# Shaping a nanobody against a YCII-related protein

The surface covered by this nanobody (VHH) combined a helical region, the neighboring edge of a β-strand and a nearby loop. It belonged to a YCII-related domain-containing protein from Actinomarinicola tropica.

Target sequence: MYLVTLEITDPTHAGAHAPGHAAWIDRGVEDGVFLLVGSVPGRGGAILARRTSEATLSARVHQDPFVAHGVATPTITEIVPSRIHPELAAAVGR

Starting nanobody: QVQLQESGGGLVQPGGSLRLSCAASGDFSSDTVVGWYRQAPGHQRELVAVKISEDTTIYTESVKGRFTISRDNARKMVYLQMNSLKPEDTAVYYCNARVSRRRGRTIRYKAYWGQGTQVTVSS

Here is the predicted structure of the unmutated complex.
Amino acid sequence: MYLVTLEITDPTHAGAHAPGHAAWIDRGVEDGVFLLVGSVPGRGGAILARRTSEATLSARVHQDPFVAHGVATPTITEIVPSRIHPELAAAVGR
Amino acid sequence: QVQLQESGGGLVQPGGSLRLSCAASGDFSSDTVVGWYRQAPGHQRELVAVKISEDTTIYTESVKGRFTISRDNARKMVYLQMNSLKPEDTAVYYCNARVSRRRGRTIRYKAYWGQGTQVTVSS
Repeated sequence: MYLVTLEITDPTHAGAHAPGHAAWIDRGVEDGVFLLVGSVPGRGGAILARRTSEATLSARVHQDPFVAHGVATPTITEIVPSRIHPELAAAVGR
Repeated sequence: QVQLQESGGGLVQPGGSLRLSCAASGDFSSDTVVGWYRQAPGHQRELVAVKISEDTTIYTESVKGRFTISRDNARKMVYLQMNSLKPEDTAVYYCNARVSRRRGRTIRYKAYWGQGTQVTVSS
């Protein structure tokens, strides 16, 4: 399981790429890879991802228009779950 | 730390070809994401091509079928083959590398840029 953070490092062109970024998010959710996508106010975006390898997730993240055009700097962190709320167990399951 | 130096720019007639080269030094590996960007006077820098992996390459629509990005990992080189050049391709072309930095289970991708090489397509 992975946490992706998208730190906004050059906001100057964020508006120009926002529609493509939203479409990229929607595809990740539709594909069943993005479980949760949200913003961290003042910093950027956060994504909880599953059912992917690190390499496959990296390739997906680099297709984000925000990453490709230098609006955001991505970080990928592997999370090994130790405790899962029962309401999420089936969604995090394989 | 990566340093990038472009070469191969110049003046070419419409319909002609050029091959841009980018020499990398420092932390450059097979998992480095490489790309070419361009900036015309009065315009923002735009993506031309990004080679994310051996299986995944992004091209801007206006260059699809005409431009090809490639790399030589042993020589730490990135190339852009530009065919069927048009006046609209006139710009400064920048090499870009996104280098992974691993610390434990976390990977951060930092971008590095070259100084650019001028391409002018004029009759």

Numbering runs sequentially along each chain, without an antibody numbering scheme. Every structure and outcome here reflects a computed prediction of the interface, and none was measured in a laboratory.

At the start, the binder's CDR3 ran along target P74 to E78, pairing backbone to backbone. CDR1 and CDR2 met the helical face at target H62 and Q63, while the framework reached target A68, H69 and H13. Each variant was built on and compared with the baseline, the best design up to that point.

## 1. R102→Y

The CDR3 substitution R102→Y was expected to hurt badly. Arginine had formed a salt bridge with target E54, whereas the tyrosine variant could not be placed reliably on the target. A neutral ring cannot pair charges with a carboxylate, which may explain the loss.

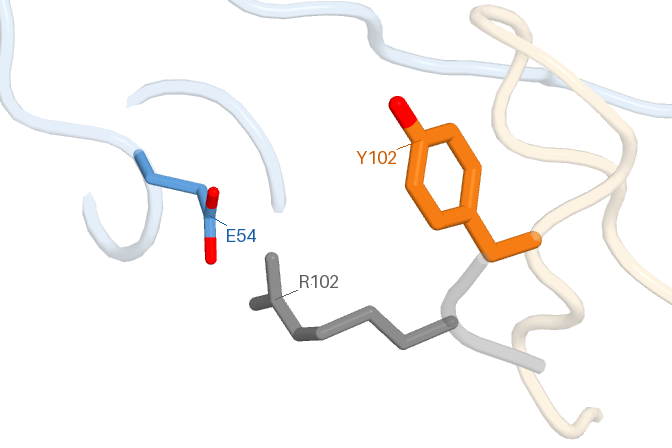
R102→Y near target E54, with the variant laid onto the earlier design's pose, the old side chain gray, the new one orange and target residues blue. Throughout, dashed lines are the polar contacts of just the one model drawn; a bond that most other predictions lack is treated as absent in the text.

## 2. R105→G

Also in CDR3, R105→G made little computed difference, and the baseline stayed. Arginine had rested against target E78, forming a salt bridge and a hydrogen bond between backbones. Glycine kept only the backbone bond, suggesting that this salt bridge contributed little.

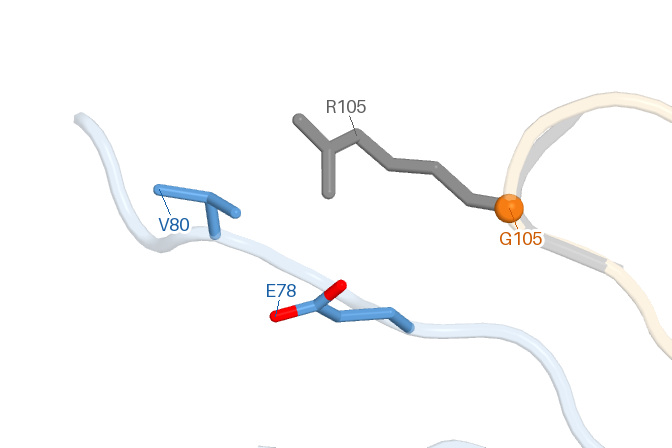
R105→G with target E78 and V80.

## 3. R105→Y

R105→Y was computed to be unfavorable. The arginine's contacts with target E78 gave way to an uncertain binding arrangement. Since glycine had been tolerated, lost charge was an unlikely explanation, and the rigid ring may instead have suited this part of the loop poorly.

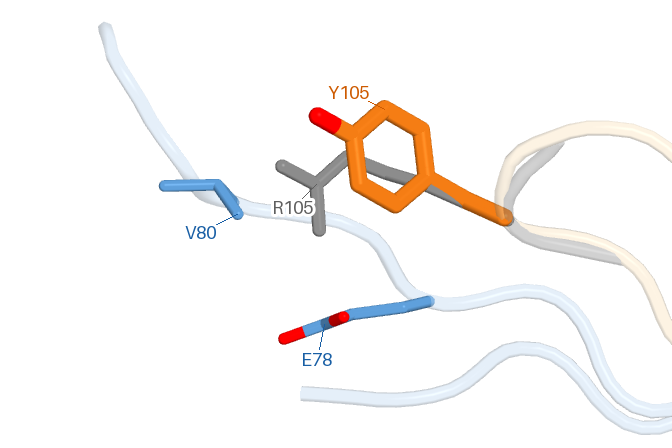
R105→Y with target E78 and V80.

## 4. Y109→W

Y109→W, in CDR3, was expected to help and became the baseline. Tyrosine had lain against target H62, P74 and I76, with hydrogen bonds to S58 and the P74 backbone. Tryptophan gave up those bonds but made close contact with all of these residues. Its broad indole probably filled the space between helix and strand better. Next door, binder R108 lost its salt bridge to target E7 and settled against T75.

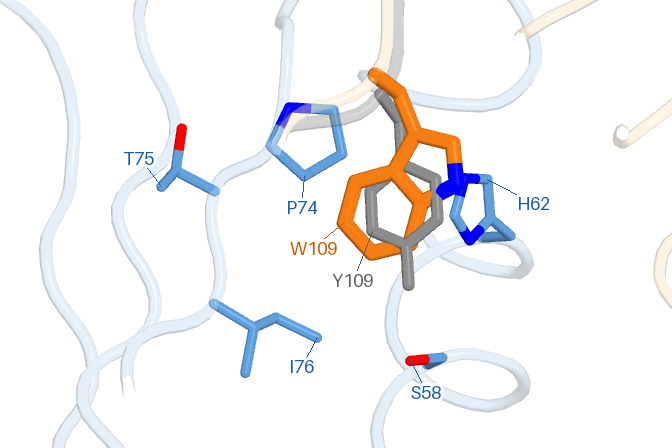
Y109→W with target S58, H62, P74, T75 and I76.

## 5. R108→K

The neighboring substitution R108→K was computed to be favorable and was carried forward. Both side chains lay against target T75, so the contacts did not explain the gain. With the bridge to target E7 already gone, the slimmer lysine may simply have been easier to accommodate.

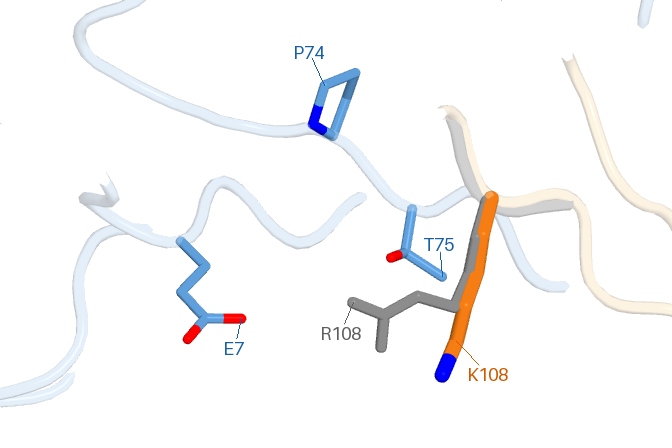
R108→K with target E7, P74 and T75.

## 6. R98→Y

At the base of CDR3, R98→Y was computed to be strongly unfavorable. Arginine had touched target A68 and hydrogen-bonded to the backbone of V67 and A68, but tyrosine left no dependable model of the complex. Exposed carbonyls at a helix end generally suit a flexible, positive side chain, and a stiff, neutral ring was probably a poor replacement.

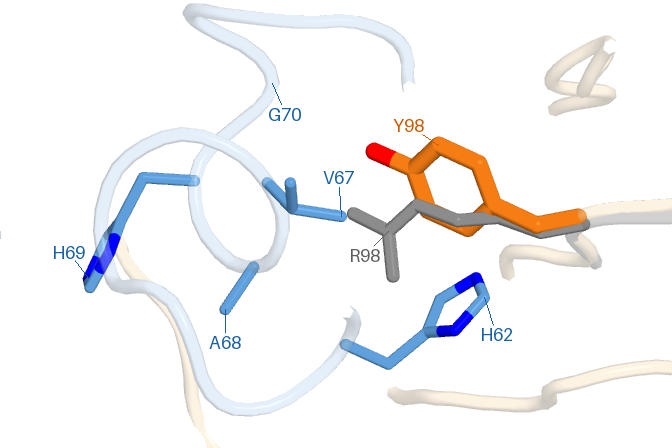
R98→Y near target H62, V67, A68 and H69, with the variant laid onto the earlier design's pose.

## 7. I52→V/I58→F/R105→G

Combining CDR2 and CDR3 substitutions, I52→V/I58→F/R105→G was expected to hurt considerably. Binder I52 had covered target A59, H62 and Q63, while the shorter valine reached only A59. Binder F58 leaned on target Q63, which isoleucine had only grazed, and binder T56 shifted from Q63 to A59. G105 again kept its backbone bond to target E78.

Because R105→G had been neutral on an earlier baseline, the CDR2 substitutions were the likelier cause, though their effects could not be separated.

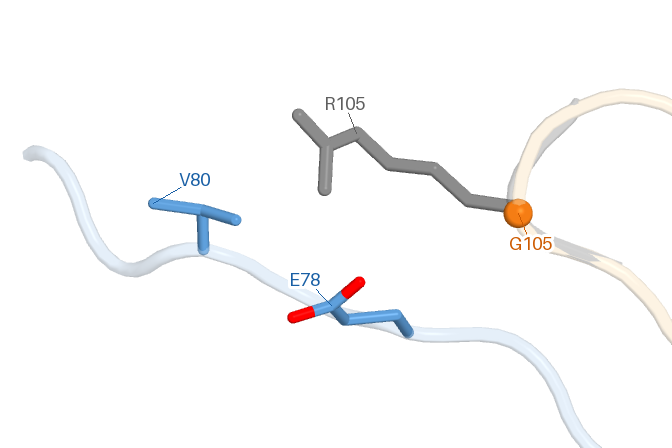
R105→G with target E78 and V80.

## 8. W109→Y

The reversion W109→Y was computed to be highly unfavorable. Tyrosine regained its hydrogen bonds to target S58 and the P74 backbone but lost tryptophan's contact with I76. Elsewhere, binder L47 left target H69 and binder T56 left Q63, although binder Y37 and R98 gained contacts near the helix end. The restored bonds apparently could not make up for the indole's fit.

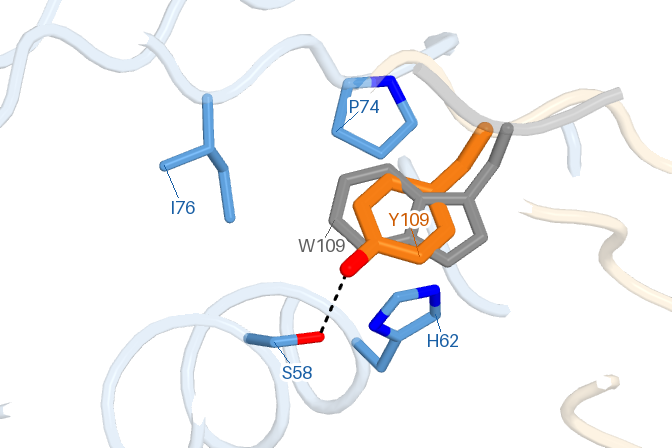
W109→Y with target S58, H62, P74 and I76.

## 9. T56→L/R105→Y/W109→F

A large setback was expected from T56→L/R105→Y/W109→F. In CDR2, leucine met target Q63 as threonine had. Binder Y105 stayed against target E78 and kept the backbone bond, without the salt bridge. Binder F109 retained target H62, P74 and I76 but missed S58, and binder L47 lost target A68. No substitution could be blamed alone, although R105→Y had already been unfavorable by itself.

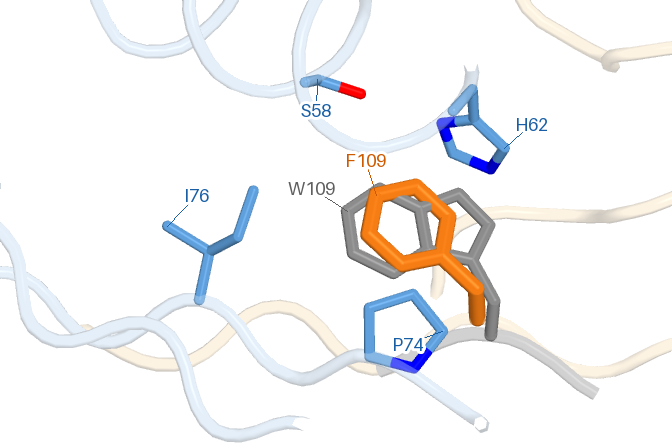
W109→F with target S58, H62, P74 and I76.

## 10. R98→K

R98→K was computed to be roughly neutral and was not adopted. Lysine only brushed target H62, V67 and A68, without arginine's hydrogen bonds to the backbone. This suggested that a long, positive side chain mattered more here than any particular bond.

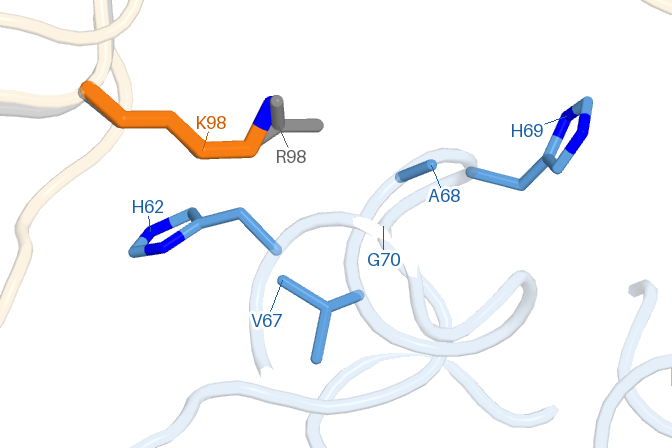
R98→K with target H62, V67, A68 and H69.

## 11. W109→I

W109→I was expected to hurt. Isoleucine kept target H62 and P74 and made a backbone bond to P74, but no longer reached S58 or I76. Binder L47 and T56 lost their contacts, while binder R98 gained hydrogen bonds to target H62 and binder Y37 moved against A68. The smaller side chain probably left the space between helix and strand underfilled.

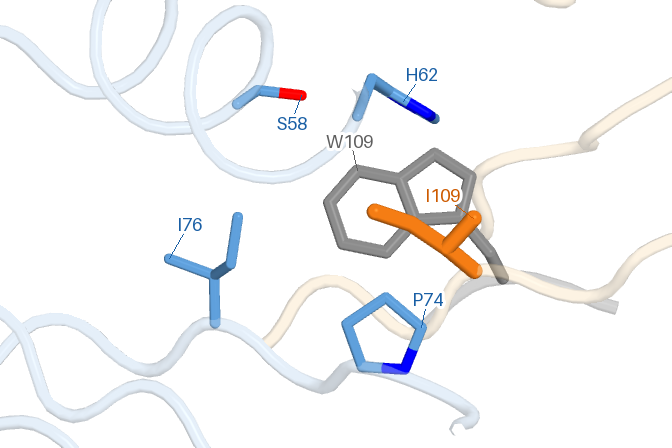
W109→I with target S58, H62, P74 and I76.

## 12. V33→I/T56→A/R98→K

Spanning all three CDRs, V33→I/T56→A/R98→K was computed to be favorable and became the baseline. Binder I33 met target H62, as valine had, with an extra carbon that may have improved the fit. A56 only skimmed target Q63, where threonine had made firmer contact. K98 hydrogen-bonded to the target V67 backbone but lacked arginine's contacts with A68. These contacts offered no clear explanation, and the gain belonged to the set as a whole.

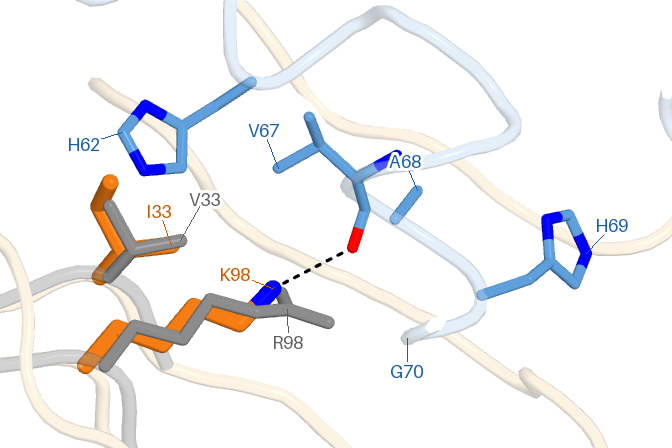
R98→K and V33→I with target H62, V67, A68 and H69.

## 13. S100→P

Within CDR3, S100→P was expected neither to help nor to hurt, so serine stayed. Neither residue made lasting contact with the target, and the loop apparently tolerated proline's restricted backbone.

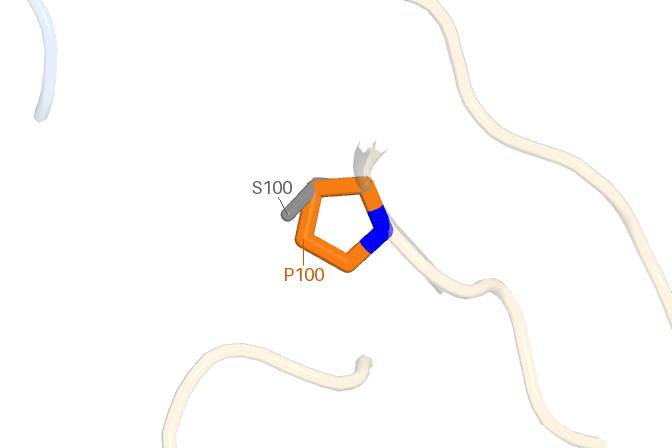
S100→P, with no target residue close enough to be drawn.

## 14. K98→V

For K98→V, the computed effect was sharply unfavorable. Lysine's hydrogen bond to the target V67 backbone disappeared, leaving valine in marginal contact with H62. Short and uncharged, valine probably could not complement the helix end as lysine and arginine had.

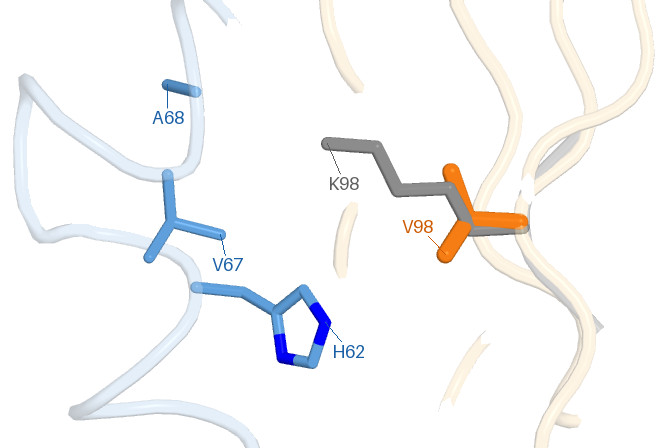
K98→V with target H62, V67 and A68.

## 15. R102→H/T106→A/I107→L

The CDR3 combination R102→H/T106→A/I107→L was computed to be unfavorable. Histidine touched target E54 and replaced the salt bridge with a hydrogen bond. Alanine lost threonine's hydrogen bond to target T77. Leucine preserved the E54 contact and the backbone bond to target I76, and added side-chain contact there, while binder R105 lay less closely against target E78. Weaker polar interactions may have outweighed the added contact, but no substitution was isolated.

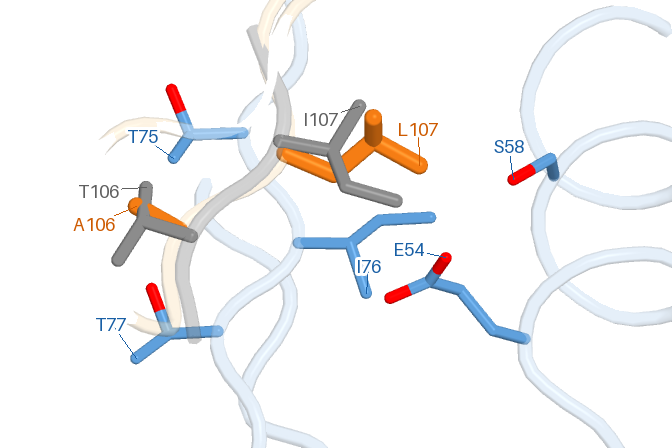
I107→L and T106→A with target E54, S58, T75, I76 and T77.

## 16. W109→T

W109→T was expected to hurt severely. Threonine touched only target H62, abandoning S58, P74 and I76. A small, polar side chain was presumably unable to span the surface that tryptophan had covered.

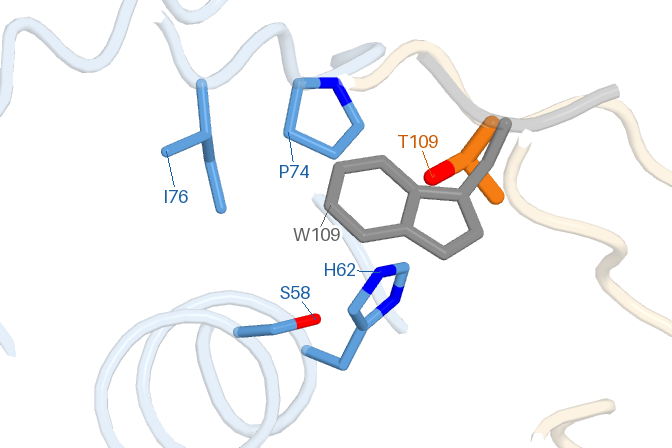
W109→T with target S58, H62, P74 and I76.

## 17. K98→R

Restoring arginine with K98→R left the computed outcome essentially unchanged, and lysine was retained. Arginine kept the bond to the target V67 backbone and recovered its bond and contact with A68, without evident benefit. The gain in variant 12 therefore probably came from V33→I, T56→A or both.

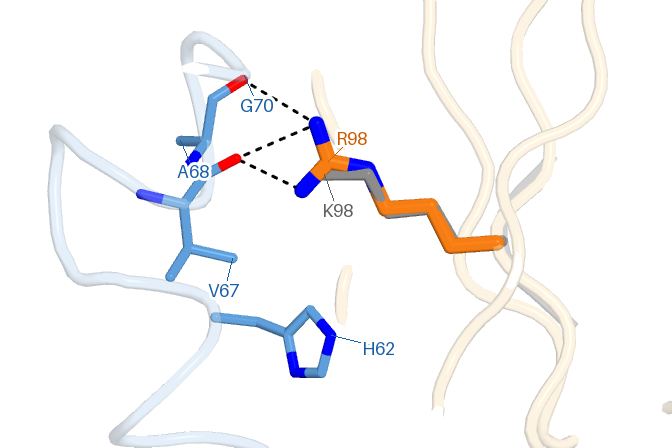
K98→R with target H62, V67, A68 and G70.

## The best design

Variant 12 was the best overall, differing from the start by V33→I/T56→A/R98→K/R108→K/Y109→W. It was computed to be far more favorable than the starting nanobody, with a confidently predicted interface.

Final nanobody: QVQLQESGGGLVQPGGSLRLSCAASGDFSSDTIVGWYRQAPGHQRELVAVKISEDATIYTESVKGRFTISRDNARKMVYLQMNSLKPEDTAVYYCNAKVSRRRGRTIKWKAYWGQGTQVTVSS

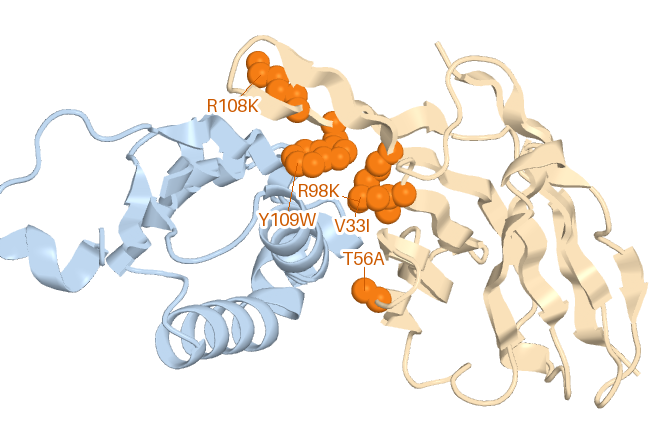
The whole final complex, with the target pale blue, the binder pale orange and side chains that differ from the start as orange spheres.

## What this target wants from a binder

The predictions favored tryptophan at binder position 109, spanning target S58, H62, P74 and I76. Tyrosine, isoleucine and threonine all fared worse, even where they added hydrogen bonds. They also favored lysine or arginine at binder position 98, facing the helix end at target V67, and arginine at 102, opposite target E54. Tyrosine at either position and valine at 98 were strongly disfavored.

Along the target strand, the best model kept backbone pairing through binder R105 and I107, plus the hydrogen bond from binder T106 to target T77. Position 105 accepted glycine but disfavored tyrosine, and lysine was preferred to arginine at 108 alongside W109.

Over the helical face, the predictions supported binder I33 together with A56, and cautioned against pairing a shorter residue at 52 with a bulkier one at 58. Framework residues Y37, Q44 and L47 maintained contacts with target A68, H13 and H69, but were never substituted, so their preferences remained unknown.